The starting design was an antibody Fv, posed against a bacterial rhodanese-like domain protein with all three heavy-chain CDRs and CDR-L1 in contact.

Target: MKTIDLAALRAALASSGAAMLLEALPERYFREGHLPGAVHFPHDNVAARAAAVLPDRRARIVVYCASDTCKNSHQAAEELVRLGYEDVAVFVGGKKEWLAAGLPLETEVR

Starting Fv: VH: QVQLVQSGAEVKKPGASVKVSCKASGYTLTNEEDNWVRQAPRQGLEWMGMIAPFTEMTRYAQKFKDRVTMTRDTSTSTVYMELSSLRSEDTAVYYCARDLYTIYNNYEEFYWGQGTLVTVSS VL: DIVMTQTPLSLSVTPGQPASISCRSSESVLGSNGKNDLYWYLHKPGQPPQLLIYLMSNLSSGVPDRFSGSGSGTDFTLKISRVEAEDVGVYYCMQGVGLPLTFGGGTKVEIK

Co-folded model of the target and the binder:
């Protein structure tokens, strides 16, 4: 599974045509706070939601969850690859690494 | 095996405060959702509030927001709930309930402490 | 806040007979994962609440298969196919989709 580190993620989010950033955690953790611009994308409903949320199979996609011990992001990313998405990476450090770097969370959808 | 062990029963007078502790044992976890739920005699279960797993922001039910404080000491794996300005209707069994999502990756499931009886009487 | 309304308030059941408990939410409890974030608990005096059903219809580990959960829209049902003495207690539905977490008012199940 392709991975992306914090510095590369921040660069990707700052560029125009930014990556689709997906949080693979339960909804109430997403509502507590999520990385800016993230879309709630639970790992156990990927097949049902992928076409609506990710209409472009060539889109740059980054998936994250809680921390480097959380498997949800890898499971979601693997299912996306199986469904034919071409550019999928995991931000392994997740929400924990983002907060440890002093970076802000967003509490509103979009 | 995860166990949540709460502090013992307390008797308080109206106007006092109570601080209940809840300690996790059997594992080392730091970023869990910690909830408090109470049940007064002959009443239903009532959610009081929570400490968010990552931000550590507190969310309190409106009924308690001016009287409750929830804190976490990650070095001892202990969560505290303090309720001030106690009234007789605060007599209840108080439960901590922890969501261990960071260990389990499929769904939300609470693990409960044994409960702490707080009696408020004059 | 999402209000959870349970009926009936109490239920007296002959041993071995079925029981059915209804829970209605004031708004959707469907998560963006496509699953209803609805839970059923049994609470016996002197014990913490025991999870029976998670995500509307899944049996928690160690729970007998005489328990089942179902639902449609905002209407949810817990069924016990044959009530046994150990099933006595107060049953609560709970929604986990939004904060504050909210419980139903409870349904007391007794053996008559």
């Amino acid at each position: 599974m392709k991975t992306i580190d914090l510095a590369a993620l921040r660069a990707a989010l700052a560029s125009s045509g930014a990556a689709m950033l997906l949080e693979a955690l339960p909804e109430r953790y997403f509502r507590e706070g999520h990385l800016p611009g993230a879309v709630h994308f639970p790992h156990d409903n990927v097949a049902a939601r992928a076409a609506a949320v990710l209409p472009d199979r060539r889109a740059r996609i980054v998936v994250y969850c809680a921390s480097d011990t959380c498997k949800n992001s890898h499971q979601a990313a693997e299912e996306l690859v199986r469904l034919g998405y071409e550019d999928v990476a995991v931000f392994v450090g997740g929400k924990k690494e983002w907060l440890a770097a002093g970076l802000p969370l967003e509490t509103e959808v979009r | 095996q995860v166990q949540l062990v709460q502090s013992g029963a307390e008797v308080k007078k109206p106007g006092a405060s109570v601080k209940v502790s809840c300690k996790a044992s059997g594992y080392t976890l730091t970023n869990e959702e910690d909830n408090w739920v109470r049940q007064a005699p002959r009443q239903g279960l009532e959610w009081m509030g929570m400490i968010a797993p990552f931000t550590e922001m507190t969310r309190y039910a409106q009924k308690f927001k001016d009287r409750v404080t929830m804190t976490r000491d990650t070095s001892t794996s202990t969560v505290y709930m303090e309720l001030s300005s106690l009234r007789s209707e605060d007599t209840a069994v108080y439960y901590c309930a922890r969501d261990l999502y960071t260990i389990y990756n499929n769904y939300e499931e609470f693990y409960w402490g044994q409960g702490t009886l707080v009696t408020v009487s004059s | 806040d999402i209000v959870m309304t349970q009926t009936p308030l109490s239920l007296s059941v002959t041993p071995g007979q079925p029981a059915s408990i209804s829970c209605r939410s004031s708004e959707s409890v469907l998560g963006s994962n496509g699953k209803n974030d609805l839970y059923w608990y049994l609470h016996k005096p002197g014990q913490p609440p025991q999870l029976l059903i998670y995500l509307m219809s899944n049996l928690s580990s160690g729970v007998p298969d005489r328990f089942s959960g179902s639902g449609s829209g905002t209407d949810f049902t817990l069924k016990i196919s044959r009530v046994e003495a150990e099933d006595v207690g107060v049953y609560y539905c709970m929604q986990g989709v939004g904060l504050p977490l909210t419980f139903g008012g409870g349904t007391k199940v007794e053996i008559k």

The structures, and whether each change helped binding, were computed rather than measured. Numbering is sequential along each chain, and residues without a heavy-chain or light-chain label belong to the target.

Heavy-chain E33, D99 and E108 formed salt bridges with R28, on a target helix. Heavy-chain A52 and P53 rested against nearby E32 and Y29, while heavy-chain F54 reached A66 and K95, and heavy-chain Y101 met P26 and N72. CDR-L1 lay along E27 and the loop from H40 to N45. Each mutant was built on the incumbent, meaning the best design so far.

The first mutant changed N to D at light-chain position 33, in CDR-L1, where asparagine lay against P42 and made a backbone hydrogen bond with N45. It was predicted to associate about as readily as the starting design, which stayed. Aspartate only grazed N45, but light-chain S32 gained a hydrogen bond to E27, perhaps compensating.

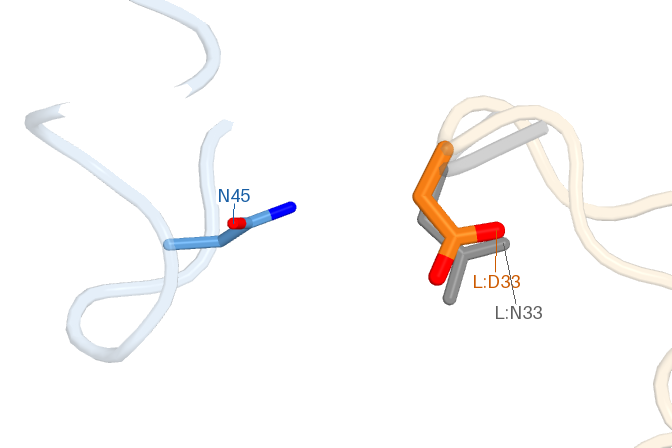
N to D at light-chain position 33 near N45, with the old binder laid onto the new pose (old side chain gray, new orange, target residues blue). The close-ups each come from a single predicted structure, whose polar contacts are dashed; the description keeps to bonds found in a majority of the models.

Next came E to D at heavy-chain position 33 (CDR-H1) and L to V at light-chain position 101 (CDR-L3). The glutamate had packed and paired with R28, which the leucine brushed. Modelled binding was disfavoured, and no reliable pose emerged. Both side chains became shorter, so either might have lost reach.

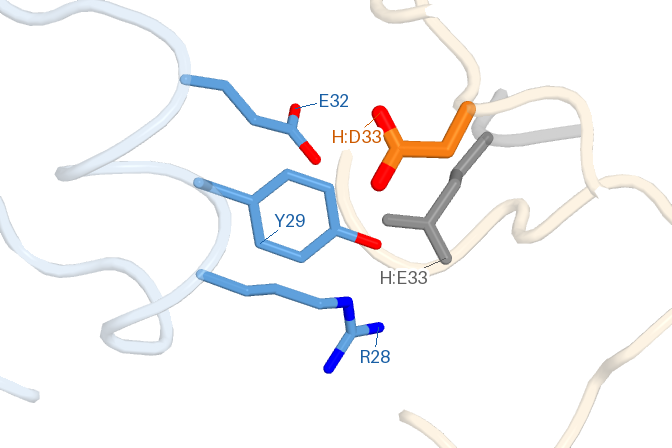
E to D at heavy-chain position 33, with R28, Y29 and E32.

Another mutant combined E to R at heavy-chain position 33 with F to M at heavy-chain position 110 (CDR-H3), replacing a salt-bridge partner of R28 and a ring that skimmed it. The pair was predicted to reduce affinity and gave no dependable pose. Repulsion between arginines was plausible, though the methionine could also have contributed.

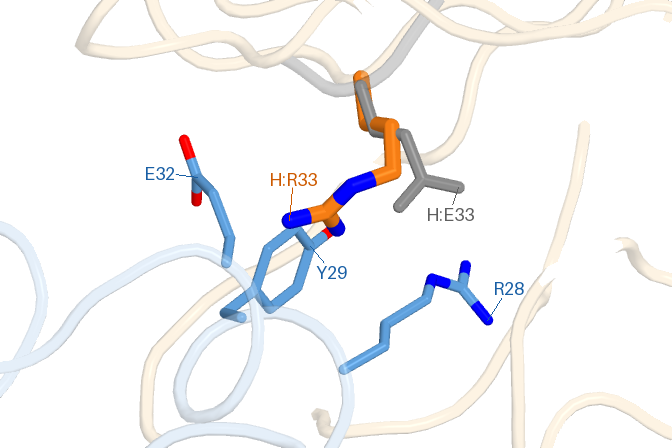
E to R at heavy-chain position 33, overlaid on the earlier pose with R28, Y29 and E32.

E to H at heavy-chain position 56 (CDR-H2) came with L to N at light-chain position 30 (CDR-L1). The glutamate had no consistent contact, and the leucine just reached E27. By the model's reckoning, this bound about as well as the incumbent, which was retained. Both positions remained peripheral, probably explaining the tolerance, although light-chain G96 gained a backbone hydrogen bond with R28.

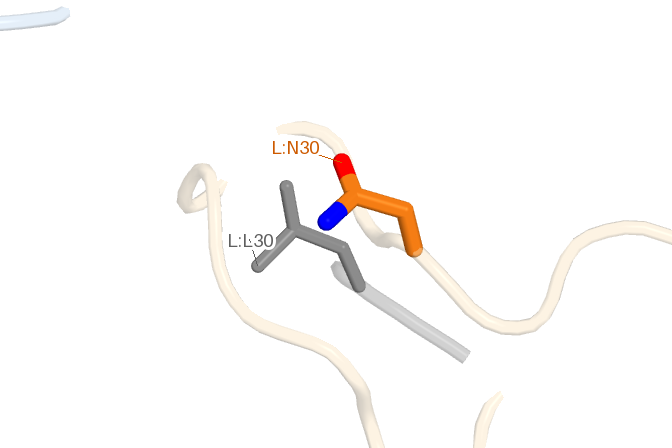
L to N at light-chain position 30, with no target residue near enough to draw.

F to V at heavy-chain position 110 then changed only the ring at the edge of R28. Predicted binding worsened, and the Fv could not be placed confidently. So slight a contact hardly explained that; the ring may instead have supported CDR-H3 or the pairing of the chains.

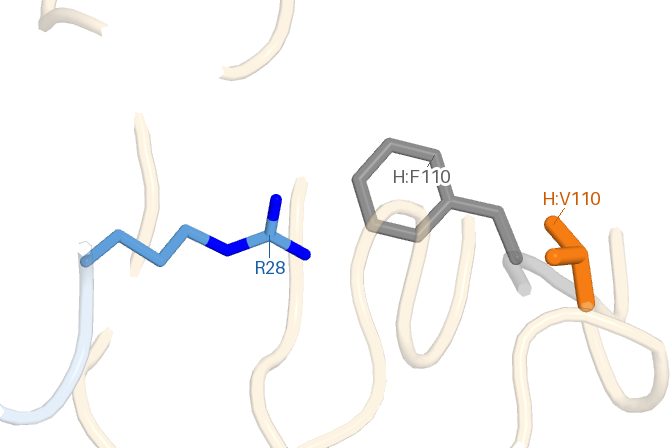
F to V at heavy-chain position 110, overlaid on the earlier pose beside R28.

The next pair was T to Q at heavy-chain position 102 (CDR-H3) and K to R at light-chain position 35 (CDR-L1). Threonine had grazed A66, and lysine had formed a salt bridge with D44. The mutant was expected to associate about as readily as the incumbent and was not kept. Glutamine packed against A66 and arginine preserved the bridge, consistent with either cation suiting D44.

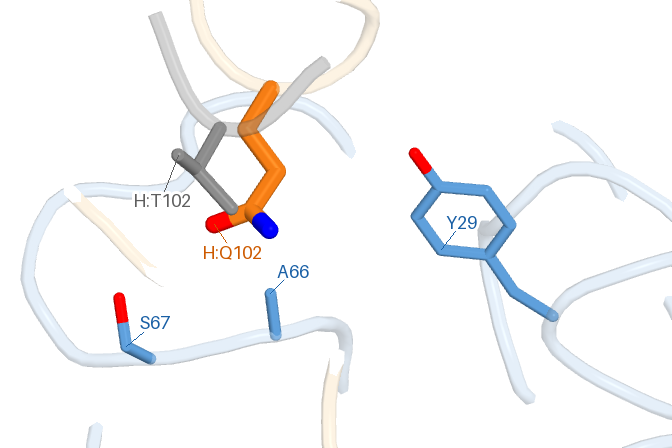
T to Q at heavy-chain position 102, with Y29, A66 and S67.

T to I at heavy-chain position 102, beside A66, was paired with S to T at light-chain position 32 (CDR-L1). That serine had made a backbone hydrogen bond with E27 and both touched and hydrogen-bonded H40. The computed interaction was favoured, and this became the incumbent. Isoleucine still only brushed A66, while threonine kept the hydrogen bonds and packed against E27. Its extra methyl may have tightened the fit, but neither substitution was tested alone.

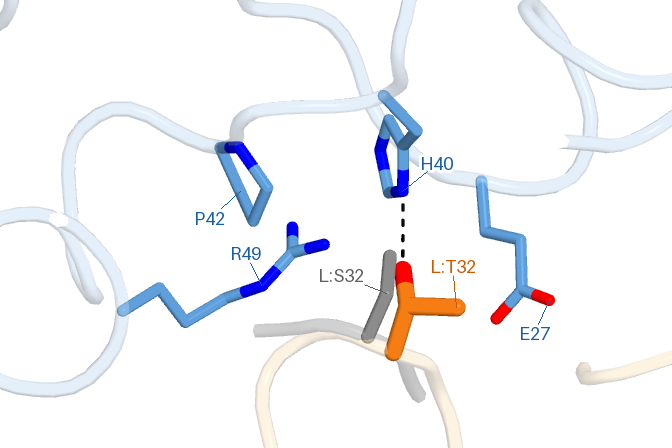
S to T at light-chain position 32, with E27, H40, P42 and R49.

On that background came E to M at heavy-chain position 33 and D to W at heavy-chain position 99 (CDR-H3). Both acids had paired with R28 and contacted Y29. The substitutions were predicted to reduce affinity sharply, leaving no trustworthy pose. Surrounding an arginine with nonpolar bulk in place of countercharges was a likely cause.

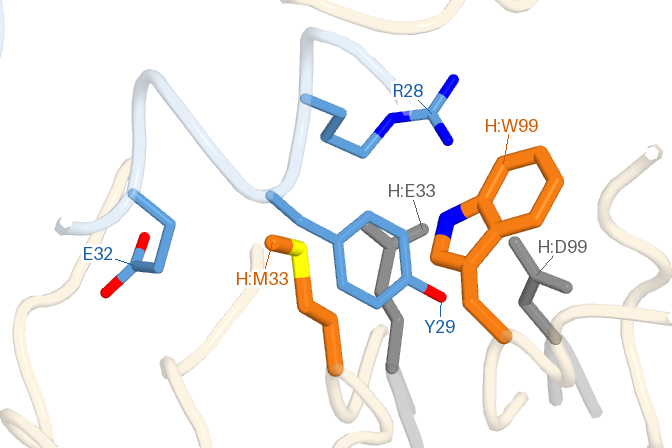
E to M at heavy-chain position 33 and D to W at heavy-chain position 99, with R28, Y29 and E32.

Two glycines changed next: G to S at light-chain position 31 (CDR-L1), in faint contact with E27, and G to Q at light-chain position 98 (CDR-L3), with no lasting contact. The model rated this a stronger binder, and both were carried forward. Serine packed against and hydrogen-bonded E27, and glutamine hydrogen-bonded R31, so polar partners for these charged helix residues probably helped. The pose also shifted: among other changes, Y29 lost its hydrogen bond with heavy-chain D99 and gained one with heavy-chain E33.

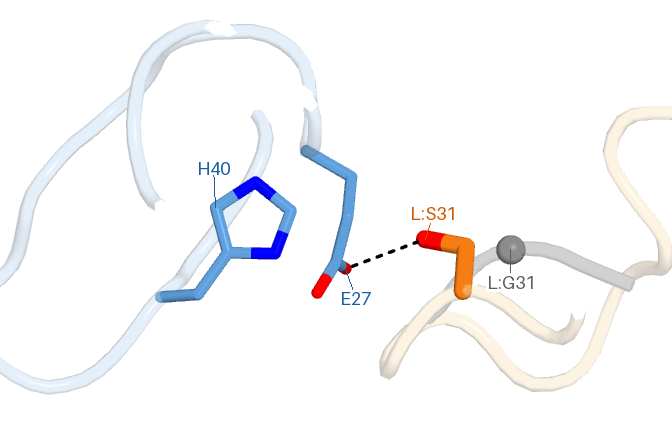
G to S at light-chain position 31, with E27 and H40.

P to M at heavy-chain position 53 (CDR-H2) accompanied G to W at light-chain position 96 (CDR-L3). Proline had rested on Y29, and glycine had made a backbone hydrogen bond with R28. Predicted binding worsened greatly, with no convincing pose. Losing proline could have loosened its loop, or tryptophan could have crowded R28.

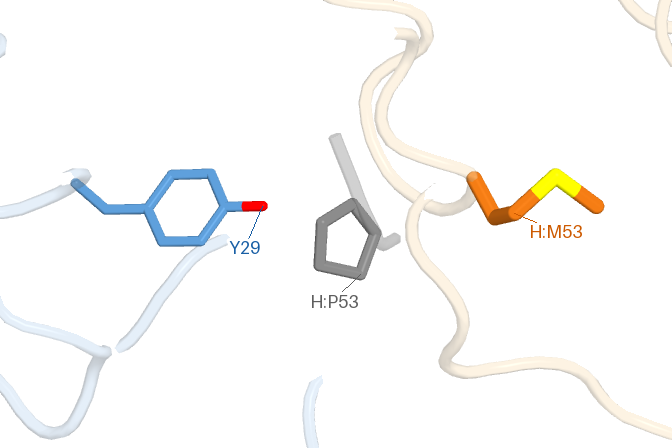
P to M at heavy-chain position 53, overlaid on the earlier pose beside Y29.

The following mutant combined D to E at heavy-chain position 99, a salt-bridge partner of R28, with S to G at light-chain position 31, a hydrogen-bond partner of E27. It was predicted to associate less readily than the incumbent. Glutamate kept the bridge and hydrogen-bonded Y29, but glycine let go of E27. The pose moved, and heavy-chain R59 lost its salt bridge with E32. Either the missing hydroxyl or the longer acid might have been responsible.

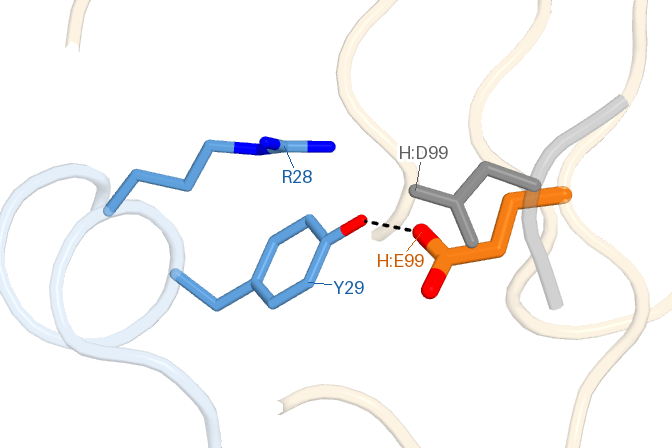
D to E at heavy-chain position 99 near R28 and Y29, with the old binder laid onto the new pose.

P to E at heavy-chain position 53 came with L to P at light-chain position 30. The original proline lay against Y29, and the leucine by now made a backbone hydrogen bond with R31. Modelled binding was strongly disfavoured, and the pose was unresolved. Proline restricts the backbone, so removing one and inserting another may have reshaped either loop.

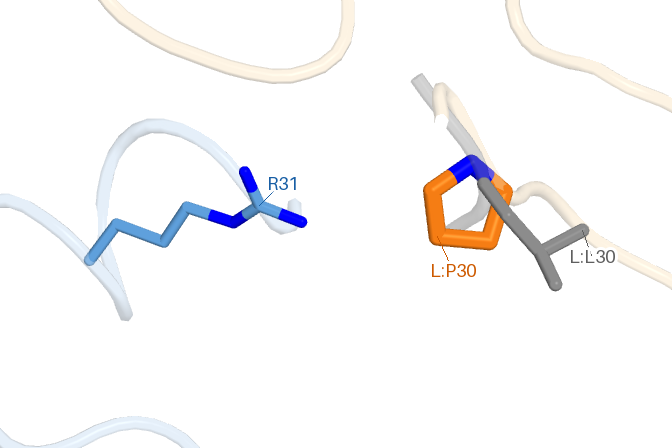
L to P at light-chain position 30, overlaid on the earlier pose beside R31.

V to I at light-chain position 97 altered a CDR-L3 residue that packed against E27 and R31 and shared a backbone-to-backbone hydrogen bond with R28. This was predicted to enhance affinity greatly, and it became the incumbent. Isoleucine kept the same partners, while some heavy-chain packing against P26, Y29 and H43 disappeared. The contacts alone did not explain the gain; the extra carbon may have better filled the space along the aliphatic stems of E27 and R31.

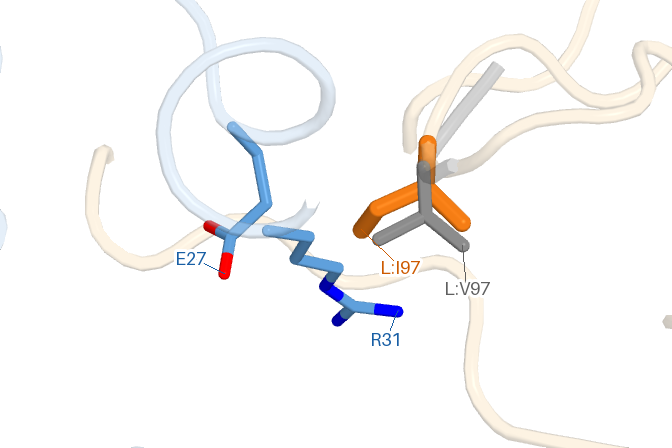
V to I at light-chain position 97, with E27 and R31.

Next were N to H at heavy-chain position 31 (CDR-H1) and E to M at heavy-chain position 109 (CDR-H3), neither in steady contact with the target. By the model's reckoning, this was a far weaker binder. Neither replacement engaged the target, and light-chain L99 lost its packing against R28. That seemed too little for such a drop, suggesting an indirect effect on loop shape or charge.

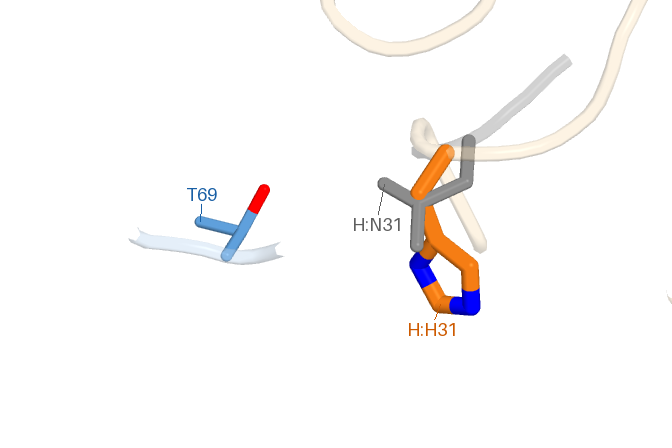
N to H at heavy-chain position 31, with T69.

E to D at heavy-chain position 33 was then combined with L to I at light-chain position 99 (CDR-L3). Glutamate had paired with R28 and hydrogen-bonded Y29, and leucine had lain against R28 and E32. Computed binding worsened. Those contacts all survived, but Y29 now packed against the aspartate and heavy-chain F54 instead of heavy-chain P53. Altered length or branching apparently changed the fit despite similar chemistry.

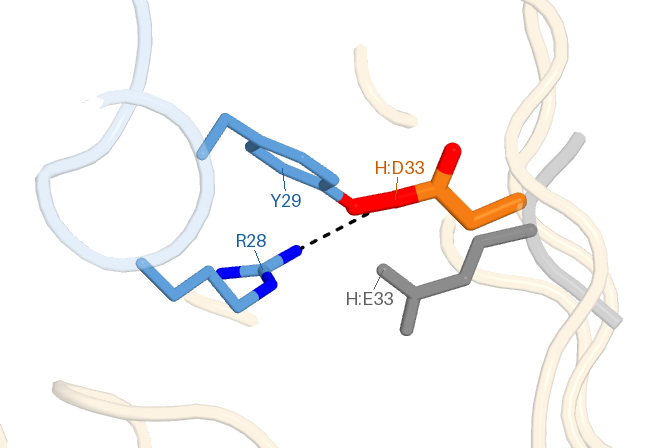
E to D at heavy-chain position 33, with R28 and Y29.

Another mutant joined N to H at heavy-chain position 31, which lacked a steady partner, with E to D at heavy-chain position 33, which held R28 and Y29. It was expected to associate less readily than the incumbent. Histidine hydrogen-bonded the T69 backbone and aspartate kept both partners, but light-chain G96 lost its backbone hydrogen bond with R28. The shorter acid may have displaced that arginine, though it was never tested alone.

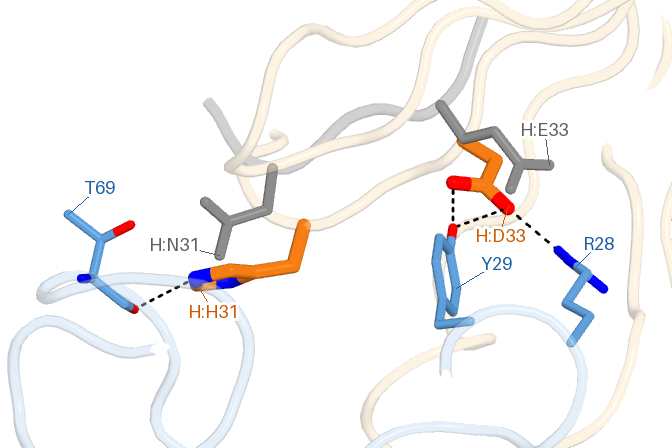
E to D at heavy-chain position 33 and N to H at heavy-chain position 31, with R28, Y29 and T69.

T to S at light-chain position 32 and I to V at light-chain position 97 restored two starting residues. Threonine had hydrogen-bonded E27 and H40, and isoleucine had contacted E27, R28 and R31. The predicted interaction was disfavoured. Serine added hydrogen bonds with E27 and R49, and valine kept the same partners, while light-chain L99 came away from R28. As the earlier isolated change at light-chain position 97 suggested, close fit may have mattered more than extra hydrogen bonds.

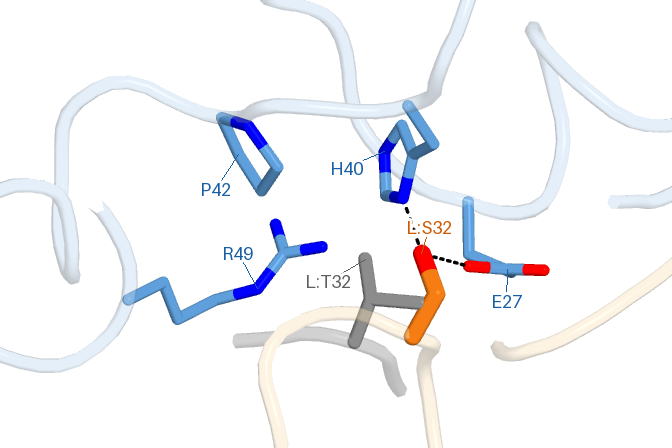
T to S at light-chain position 32, with E27, H40, P42 and R49.

The best design overall therefore carried T to I at heavy-chain position 102 and four light-chain substitutions: G to S at position 31, S to T at position 32, V to I at position 97 and G to Q at position 98. Its predicted binding was far better than the starting design's, with moderate confidence in the modelled interface.

Final Fv: VH: QVQLVQSGAEVKKPGASVKVSCKASGYTLTNEEDNWVRQAPRQGLEWMGMIAPFTEMTRYAQKFKDRVTMTRDTSTSTVYMELSSLRSEDTAVYYCARDLYIIYNNYEEFYWGQGTLVTVSS VL: DIVMTQTPLSLSVTPGQPASISCRSSESVLSTNGKNDLYWYLHKPGQPPQLLIYLMSNLSSGVPDRFSGSGSGTDFTLKISRVEAEDVGVYYCMQGIQLPLTFGGGTKVEIK

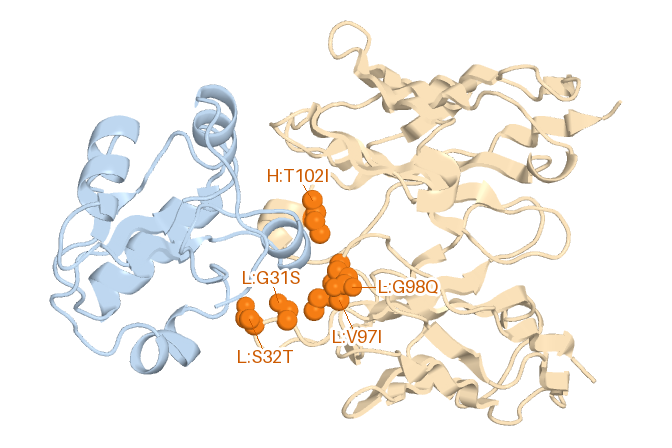
The whole final complex, with the target pale blue, the binder pale orange and the side chains that differ from the start as orange spheres.

The predictions favoured a binder built around the target helix from E27 to E32. R28 was best served by acidic partners, with glutamates at heavy-chain positions 33 and 108 forming its final salt bridges and aspartate retained at heavy-chain position 99. Heavy-chain P53 and I103 gave Y29 a nonpolar surface, and heavy-chain R59 paired with E32. The clearest single preference was isoleucine over valine at light-chain position 97, against E27 and R31. The favoured design also offered those two residues hydrogen bonds from light-chain S31, T32 and Q98, although these arrived in paired substitutions. Light-chain positions 33 and 35, facing the neighbouring loop, tolerated conservative changes.

The predictions went against every mutant that shortened, neutralised or reversed heavy-chain E33, replaced heavy-chain P53, put tryptophan at light-chain position 96 or put proline at light-chain position 30, always with a second substitution sharing the suspicion. They also favoured keeping heavy-chain F110, and possibly heavy-chain E109, even though these made little or no contact with the target.